# Side-chain preferences of a minibinder against a DUF2442 domain-containing protein

The site on this DUF2442 domain-containing protein from Cyanophyceae poses a mixed chemical problem. It combines a helix bearing alanines and aromatic residues, an exposed stretch of strand, and loops carrying hydroxyl groups and both kinds of charge, all facing a 75-residue minibinder.

Target sequence: MVGLPDNGQFLEQYQRAIAAAKQASATEPKAVVASYDAASHLIVIRLNSGAVFSFSPDITQGLAGASAEDLAAVEITPSGAGLHWKELDADFSVPGLLGGRFGTRAWMIKLQEQWAGQQAS

Starting binder sequence: SLPPGTILQIDGYRVRATAPREYLDDLKKLIKEFGKYMIFVDVDENDDGTITVTAEFKSEVAAVAFFLEILKILN

Modelled complex:
Amino acid sequence: MVGLPDNGQFLEQYQRAIAAAKQASATEPKAVVASYDAASHLIVIRLNSGAVFSFSPDITQGLAGASAEDLAAVEITPSGAGLHWKELDADFSVPGLLGGRFGTRAWMIKLQEQWAGQQAS
Amino acid sequence: SLPPGTILQIDGYRVRATAPREYLDDLKKLIKEFGKYMIFVDVDENDDGTITVTAEFKSEVAAVAFFLEILKILN
Repeated sequence: MVGLPDNGQFLEQYQRAIAAAKQASATEPKAVVASYDAASHLIVIRLNSGAVFSFSPDITQGLAGASAEDLAAVEITPSGAGLHWKELDADFSVPGLLGGRFGTRAWMIKLQEQWAGQQAS
Repeated sequence: SLPPGTILQIDGYRVRATAPREYLDDLKKLIKEFGKYMIFVDVDENDDGTITVTAEFKSEVAAVAFFLEILKILN
């Protein structure tokens, strides 16, 4: 099977990938607390670095319009790099959220057009 | 014999792959194929023209399977 890794090539690449991930993980920020603050209507994330960031469910695809109960059921994924709302079937990466990604490209374009339309008036 | 600039990482449930941009369409197809096994996926374009896919899976088995498929694409 030309182009497919054999067992020796797979094992070597797999072991290299594990070592590379361990080295990268030593400095990666990870979510250690995730919660919904009903008083402010914000999702709040604390990182292992001590940094805290928050964002509005109302601008976030899959979270907009959700009940406080469903928003409160946020879970941190096994890697610490993701958030999951099981009842809403909504998932986001922490790096993506920090970079301002609150949904698909289509969602973000729609949101930005609404902003631009409001500013142009 | 991986392409220049390739970096592969796997850690339990998560796979990250950096590769030349020419592989983007193949990686997007693989992401779509594995979609129901993923918790999240990010595709980022790096300053040097490479792309990075980061995917976290619902199981370690799915993460390993995705890693193997990436090796098939890049070899």

All structures and binding effects described here are computed, and none is measured. Each design is built from and compared with the parent sequence, meaning the best design up to that point. Target residues are labelled as such; all others belong to the binder.

## Strand and helix contacts

The first design combines R21E, D42N and L68R. In the starting binder, R21 has no steady contact, D42 on strand 3 hydrogen-bonds to target S93 and pairs with target R101, and L68 rests on target F10. Our calculations indicate that these substitutions favor complex formation, and all three are carried forward. E21, on helix 1, forms a salt bridge with target R105. N42 hydrogen-bonds to the backbone of target D91 and meets target F92, while R68 stays on target F10. The new polar interactions may explain the gain, although no substitution is isolated.

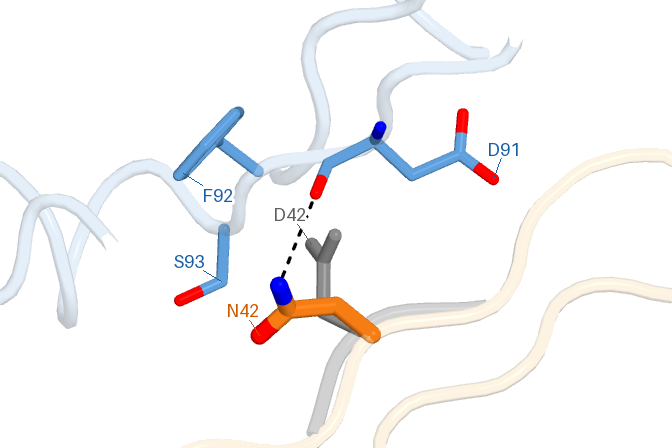
D42N beside target D91, F92 and S93, with the old binder laid onto the new pose (old side chain gray, new side chain orange, target residues blue). Each close-up shows one of several predicted models, with close polar atoms joined by dashes; the description keeps to bonds found in a majority of the models.

The next design carries L8H, Q9W and N46E. On strand 1, L8 grazes target A17 and A20, and Q9 lies against target A20 and A21; the N46 backbone hydrogen-bonds to target R105. With these changes, the binder is predicted to grip the target far more loosely than the parent sequence does. No reliable bound arrangement emerges, so contacts cannot identify the cause.

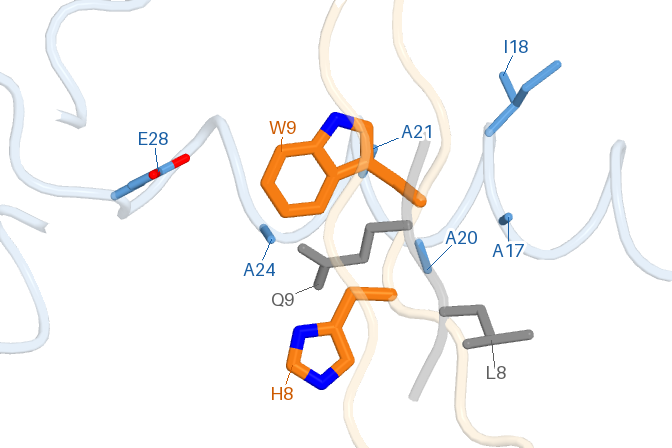
Q9W and L8H, laid onto the earlier design's pose, near target A17, A20 and A21.

L71F enlarges a helix 2 residue that touches target F10 and Q13. Compared with the parent sequence, it produces about equivalent predicted binding and is not retained. The ring also reaches target Q9, but D44 loses a salt bridge with target R101, and the effects may cancel.

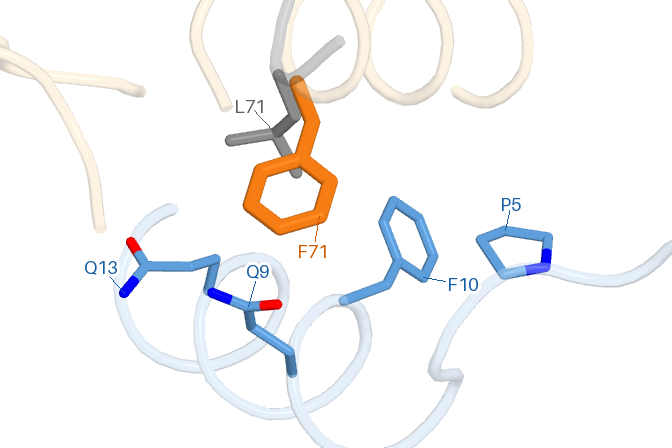
L71F with target P5, Q9, F10 and Q13.

## The target helix and the surfaces at target P78 and G96

Y13I and G35K alter a loop residue and a helix 1 residue, neither in steady contact with the target. Once they are introduced, the binder becomes a tighter binder in the calculations, and both are kept. I13 settles against target P78, while K35 only brushes target D89. A nonpolar contact with proline and a weak charge attraction are both plausible contributors.

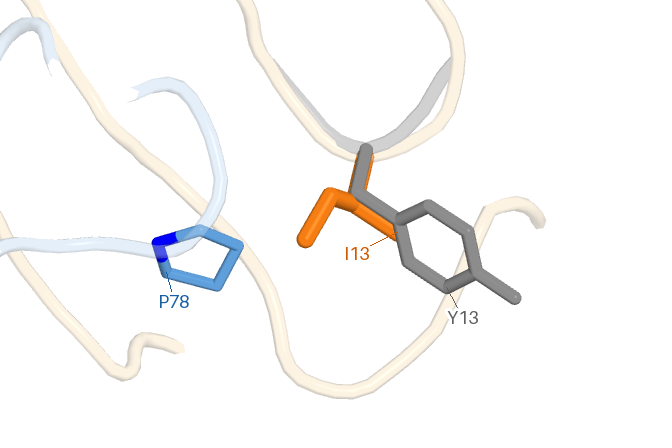
Y13I beside target P78.

I10R replaces a strand 1 isoleucine that nestles among target Y14, A17 and I18 and shares a backbone hydrogen bond with target A17. In this variant, the binder's predicted hold is much weaker. Arginine keeps the backbone bond and both touches and hydrogen-bonds to target Y14, but loses the packing against target A17 and I18. A long, charged side chain probably suits this nonpolar patch poorly.

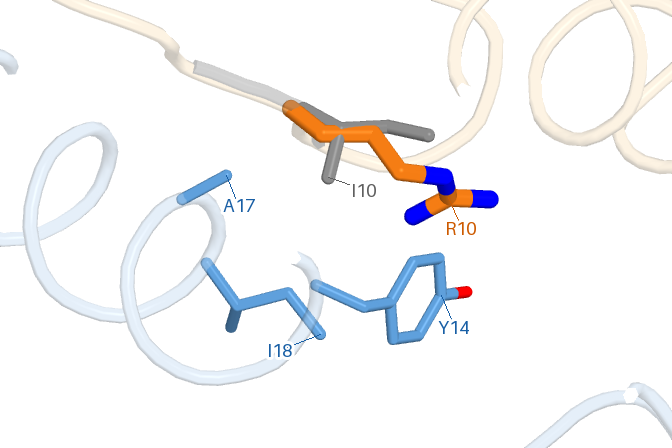
I10R with target Y14, A17 and I18.

N46W changes a strand 3 residue whose contact is a backbone hydrogen bond to target R105. The mutant is expected to bind more avidly than the parent sequence, and it becomes the new parent. Tryptophan preserves that bond and lies against target G96 and R101, while D47 gains a salt bridge with target R101. Glycine's lack of a side chain likely leaves room for the broad indole ring.

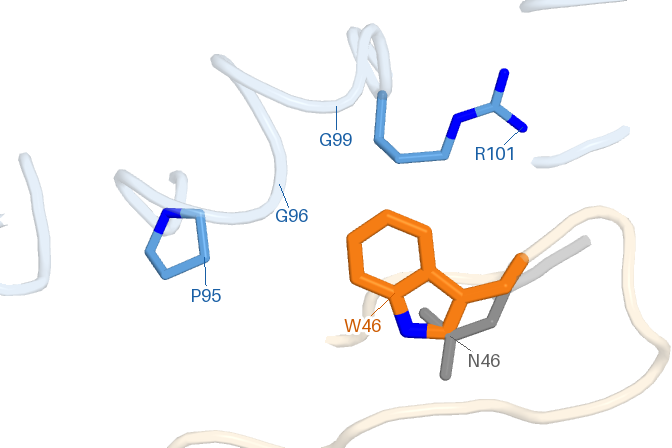
N46W with target P95, G96, G99 and R101.

L8I and Q9Y act on strand 1, where L8 skims target A17 and A20 and Q9 contacts target A20 and A21. Our calculations indicate that the pair disfavors complex formation. I8 remains peripheral, Y9 extends to target A24, and R16 now meets target P95. These added contacts do not explain the decline.

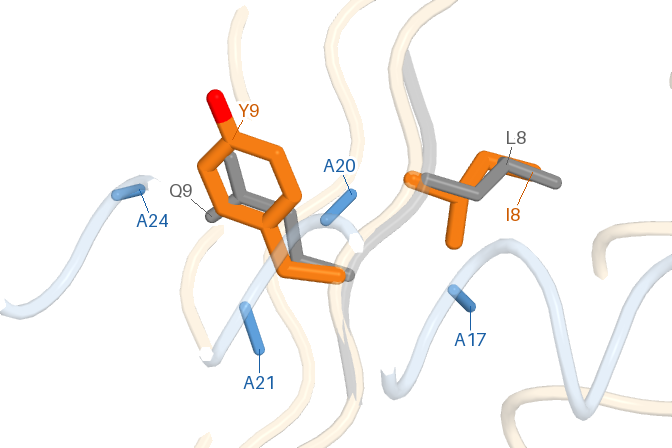
Q9Y and L8I with target A17, A20, A21 and A24.

## The target's polar loops and adjoining strands

E56K reverses the charge of a strand 4 glutamate that hydrogen-bonds to target T77 and S79, including the serine's backbone. Once it is made, the modelled binder grips the target far more loosely. It adopts a different pose, with K56 paired to target D89. Lysine cannot accept hydrogen bonds as a carboxylate does, which may destabilize the original arrangement.

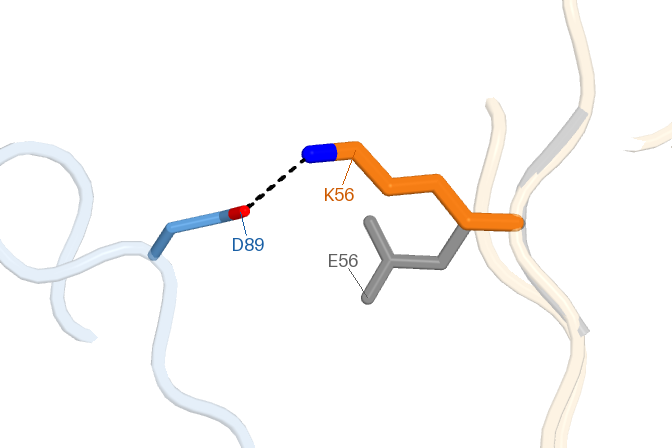
E56K and target D89, with the old binder laid onto the new pose.

Q9E with E56D adds a charge beside target A20 and A21 and shortens the acid that bonds to target T77 and S79. Relative to the parent sequence, the pair produces roughly equivalent computed binding and is not kept. E9 preserves the alanine contacts, D56 scarcely reaches the loop, and I13 leaves target P78, while R16 gains a salt bridge with target E28. The E56 hydrogen bonds thus seem either dispensable or compensated here.

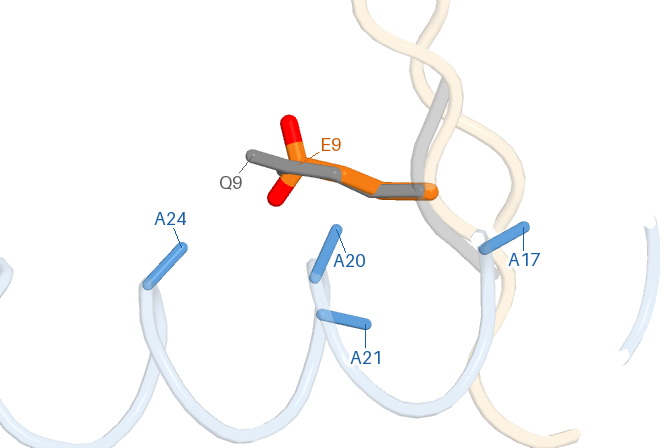
Q9E with target A17, A20, A21 and A24.

E45T removes a strand 3 acid that lies against target T104 and R105 and makes a backbone hydrogen bond to target R101. The binder is predicted to become neither appreciably tighter nor weaker, and E45 stays. Threonine keeps only the backbone bond, while D44 gains contact with target R101, suggesting that the glutamate's packing is not essential.

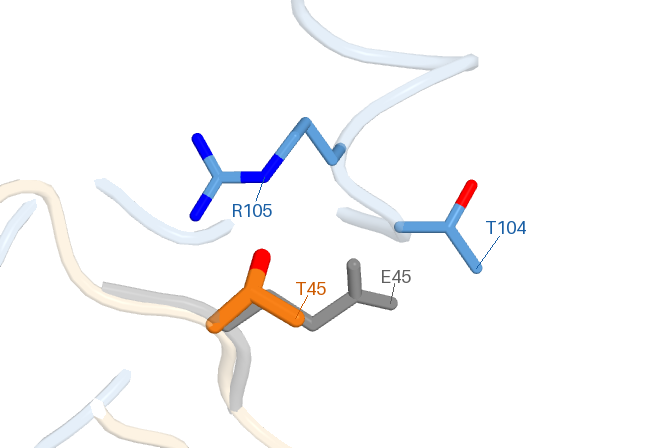
E45T with target T104 and R105.

Q9F and F40D change the residue on target A20 and A21 together with a strand 3 ring seated among target T77, G82, L83, D91 and F92. In this variant, the computed hold is far weaker, and the binder cannot be placed with confidence. Exchanging a well-packed ring for an acid near target D91 is a plausible cause, but Q9F may contribute.

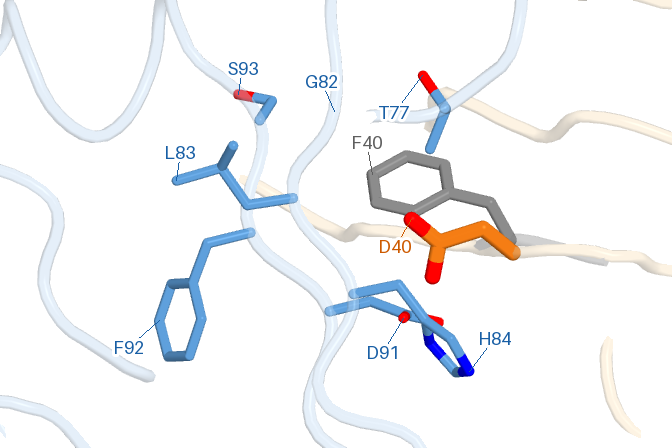
F40D, laid onto the earlier design's pose, near target T77, G82, L83, D91 and F92.

E45K puts a positive charge where glutamate contacts target T104 and R105. The mutant is expected to bind far less avidly than the parent sequence. K45 retains only the backbone bond to target R101, and N42 loses its packing against target D91. Because threonine gives up the same position 45 contacts without evident cost, repulsion from target R101 and R105 is the likelier explanation.

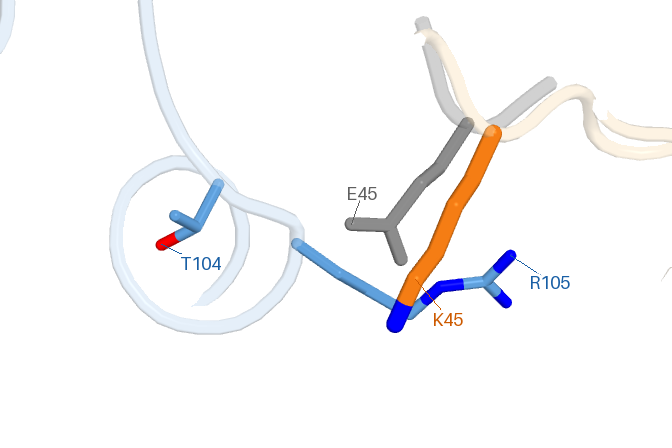
E45K with target T104 and R105.

## The rim and center of the interface

I13E, I31L and W46N affect, respectively, the contact with target P78, a residue with no steady partner, and the ring on target G96 and R101. Our calculations indicate that the combination disfavors complex formation. Neither E13 nor L31 engages the target, N46 keeps only its backbone bond, and D47 loses its salt bridge. Lost packing at positions 13 and 46 probably contributes.

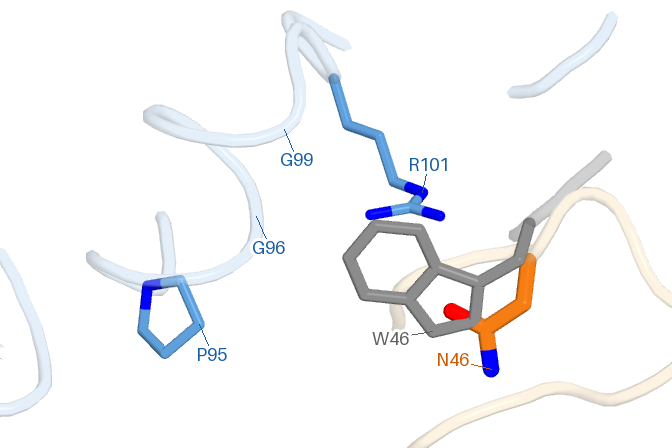
W46N with target P95, G96, G99 and R101.

L2K, I10W and R14V replace a slight contact with target Q13, the isoleucine on target Y14, A17 and I18, and a salt bridge to target E28. The resulting binder is predicted to grip more loosely than the parent sequence. K2 has no steady partner, V14 merely grazes target S79, and W10 stops packing against target A17 but keeps the backbone bond. R16 takes over target E28, so a poorer fit at position 10 is one possible cause.

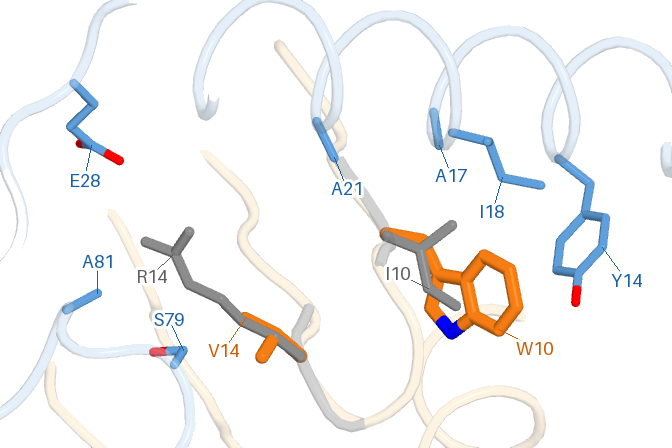
I10W and R14V with target Y14, A17, I18, E28 and S79.

F40L, E45W and R68W alter the ring beside target G82, L83 and F92, the acid on target T104 and R105, and the arginine on target F10. Together they produce far looser predicted binding, with no dependable pose. Removal of F40 again accompanies a large decline, although the two new tryptophans could also be responsible.

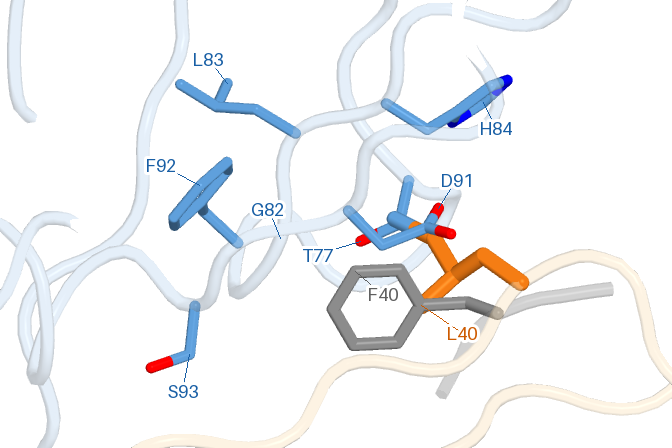
F40L with target T77, G82, L83, D91 and F92.

R68K exchanges one basic residue for another on helix 2, against target F10. The modelled binder becomes neither noticeably tighter nor weaker, and R68 remains. Lysine makes the same contact, presumably because either chain can lay its methylene groups against the ring.

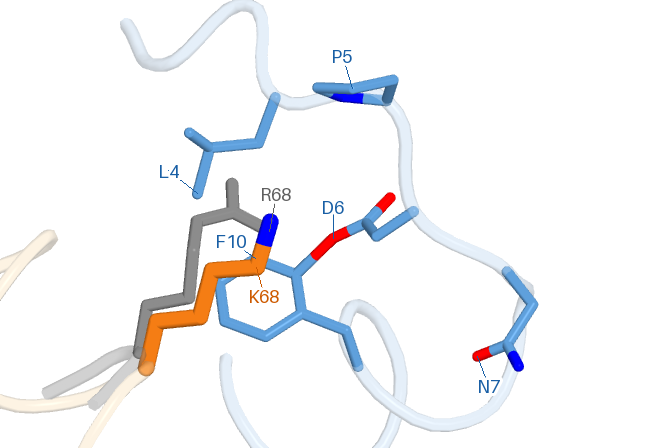
R68K with target L4, N7 and F10.

L71F, now made in the current parent sequence, again replaces the leucine on target F10 and Q13. The binder's predicted hold is essentially unchanged, and leucine stays. Phenylalanine adds target Q9, this time with no loss elsewhere, suggesting that the extra contact is worth little.

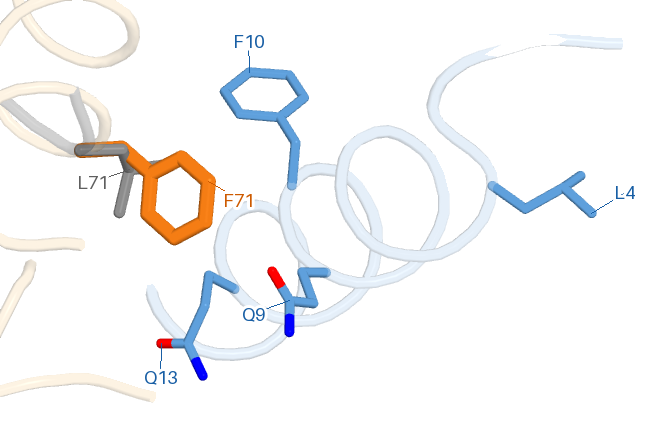
L71F with target L4, Q9, F10 and Q13.

R14Y, W46N and V53I change the partner of target E28, the ring on target G96 and R101, and a strand 4 residue without steady contact. The mutant is expected to bind about as the parent sequence does and is not adopted. Y14 meets target S79, R16 pairs with target E28, and D44 touches target R101, while E45 trades its bond to target R101 for one to target R105. These adjustments may offset the loss of the tryptophan and the D47 salt bridge.

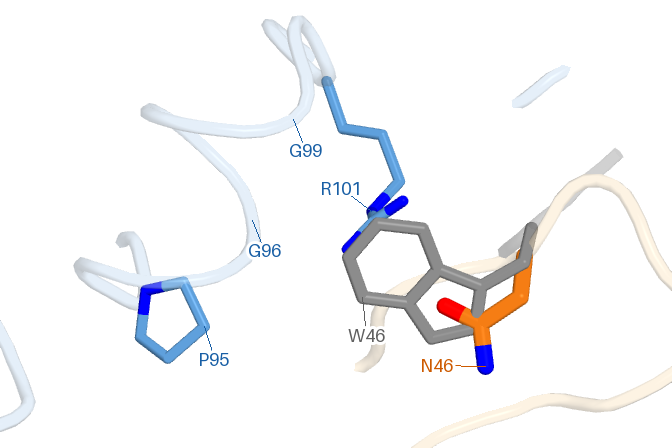
W46N beside target P95, G96, G99 and R101.

I39M, N42F and E45D all lie on strand 3. I39 touches target P78, N42 bonds to the backbone of target D91 and lies along target D91 to S93, and E45 contacts target R101, T104 and R105. Our calculations indicate that the set strongly disfavors complex formation. M39 keeps its contact and D45 engages only target R105. F42 still touches target D91 and F92, but the hydrogen bonds from both position 42 and the V41 backbone to target D91 disappear. The bulky ring may disturb this strand pairing, though its effect is not isolated.

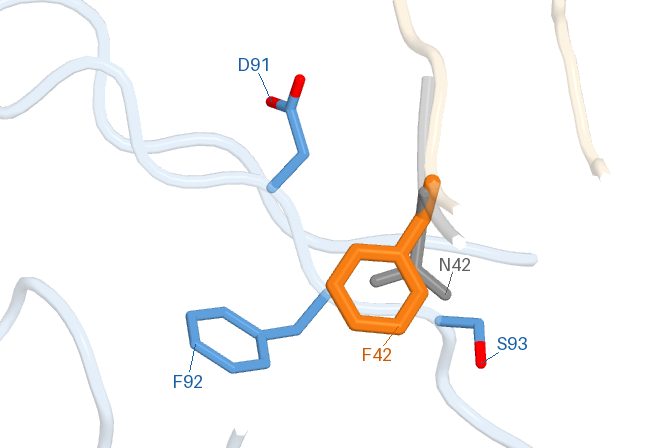
N42F with target D91, F92 and S93.

## The assembled interface

The best design overall carries R21E, D42N, L68R, Y13I, G35K and N46W. It is predicted to bind far better than the starting binder, and its interface is modelled with confidence.

Final binder sequence: SLPPGTILQIDGIRVRATAPEEYLDDLKKLIKEFKKYMIFVNVDEWDDGTITVTAEFKSEVAAVAFFREILKILN

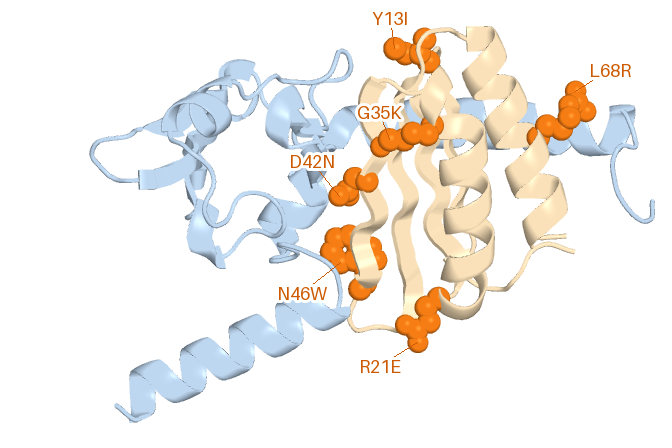
The whole final complex, with the target pale blue, the binder pale orange, and side chains that differ from the start as orange spheres.

The predictions favor nonpolar coverage of the helix spanning target F10 to I18, supplied by I10, V64, F67 and L71. Arginine at position 10 is strongly disfavored, whereas position 71 accepts leucine or phenylalanine and position 68 arginine or lysine. Every design with an aromatic residue at position 9 fares worse, though always alongside other substitutions.

Along strand 3, the favored pattern is phenylalanine at 40, a small hydrogen-bonding residue at 42 beside the V41 backbone bond, glutamate or threonine at 45, and tryptophan at 46. The evidence at 40 and 42 comes from combined substitutions, as does the support for I13 on target P78 and E21 near target R105. An acid suits position 56, facing target T77 and S79. The calculations argue against lysine at 45 or 56, and against assuming that a larger side chain with more contacts will bind better.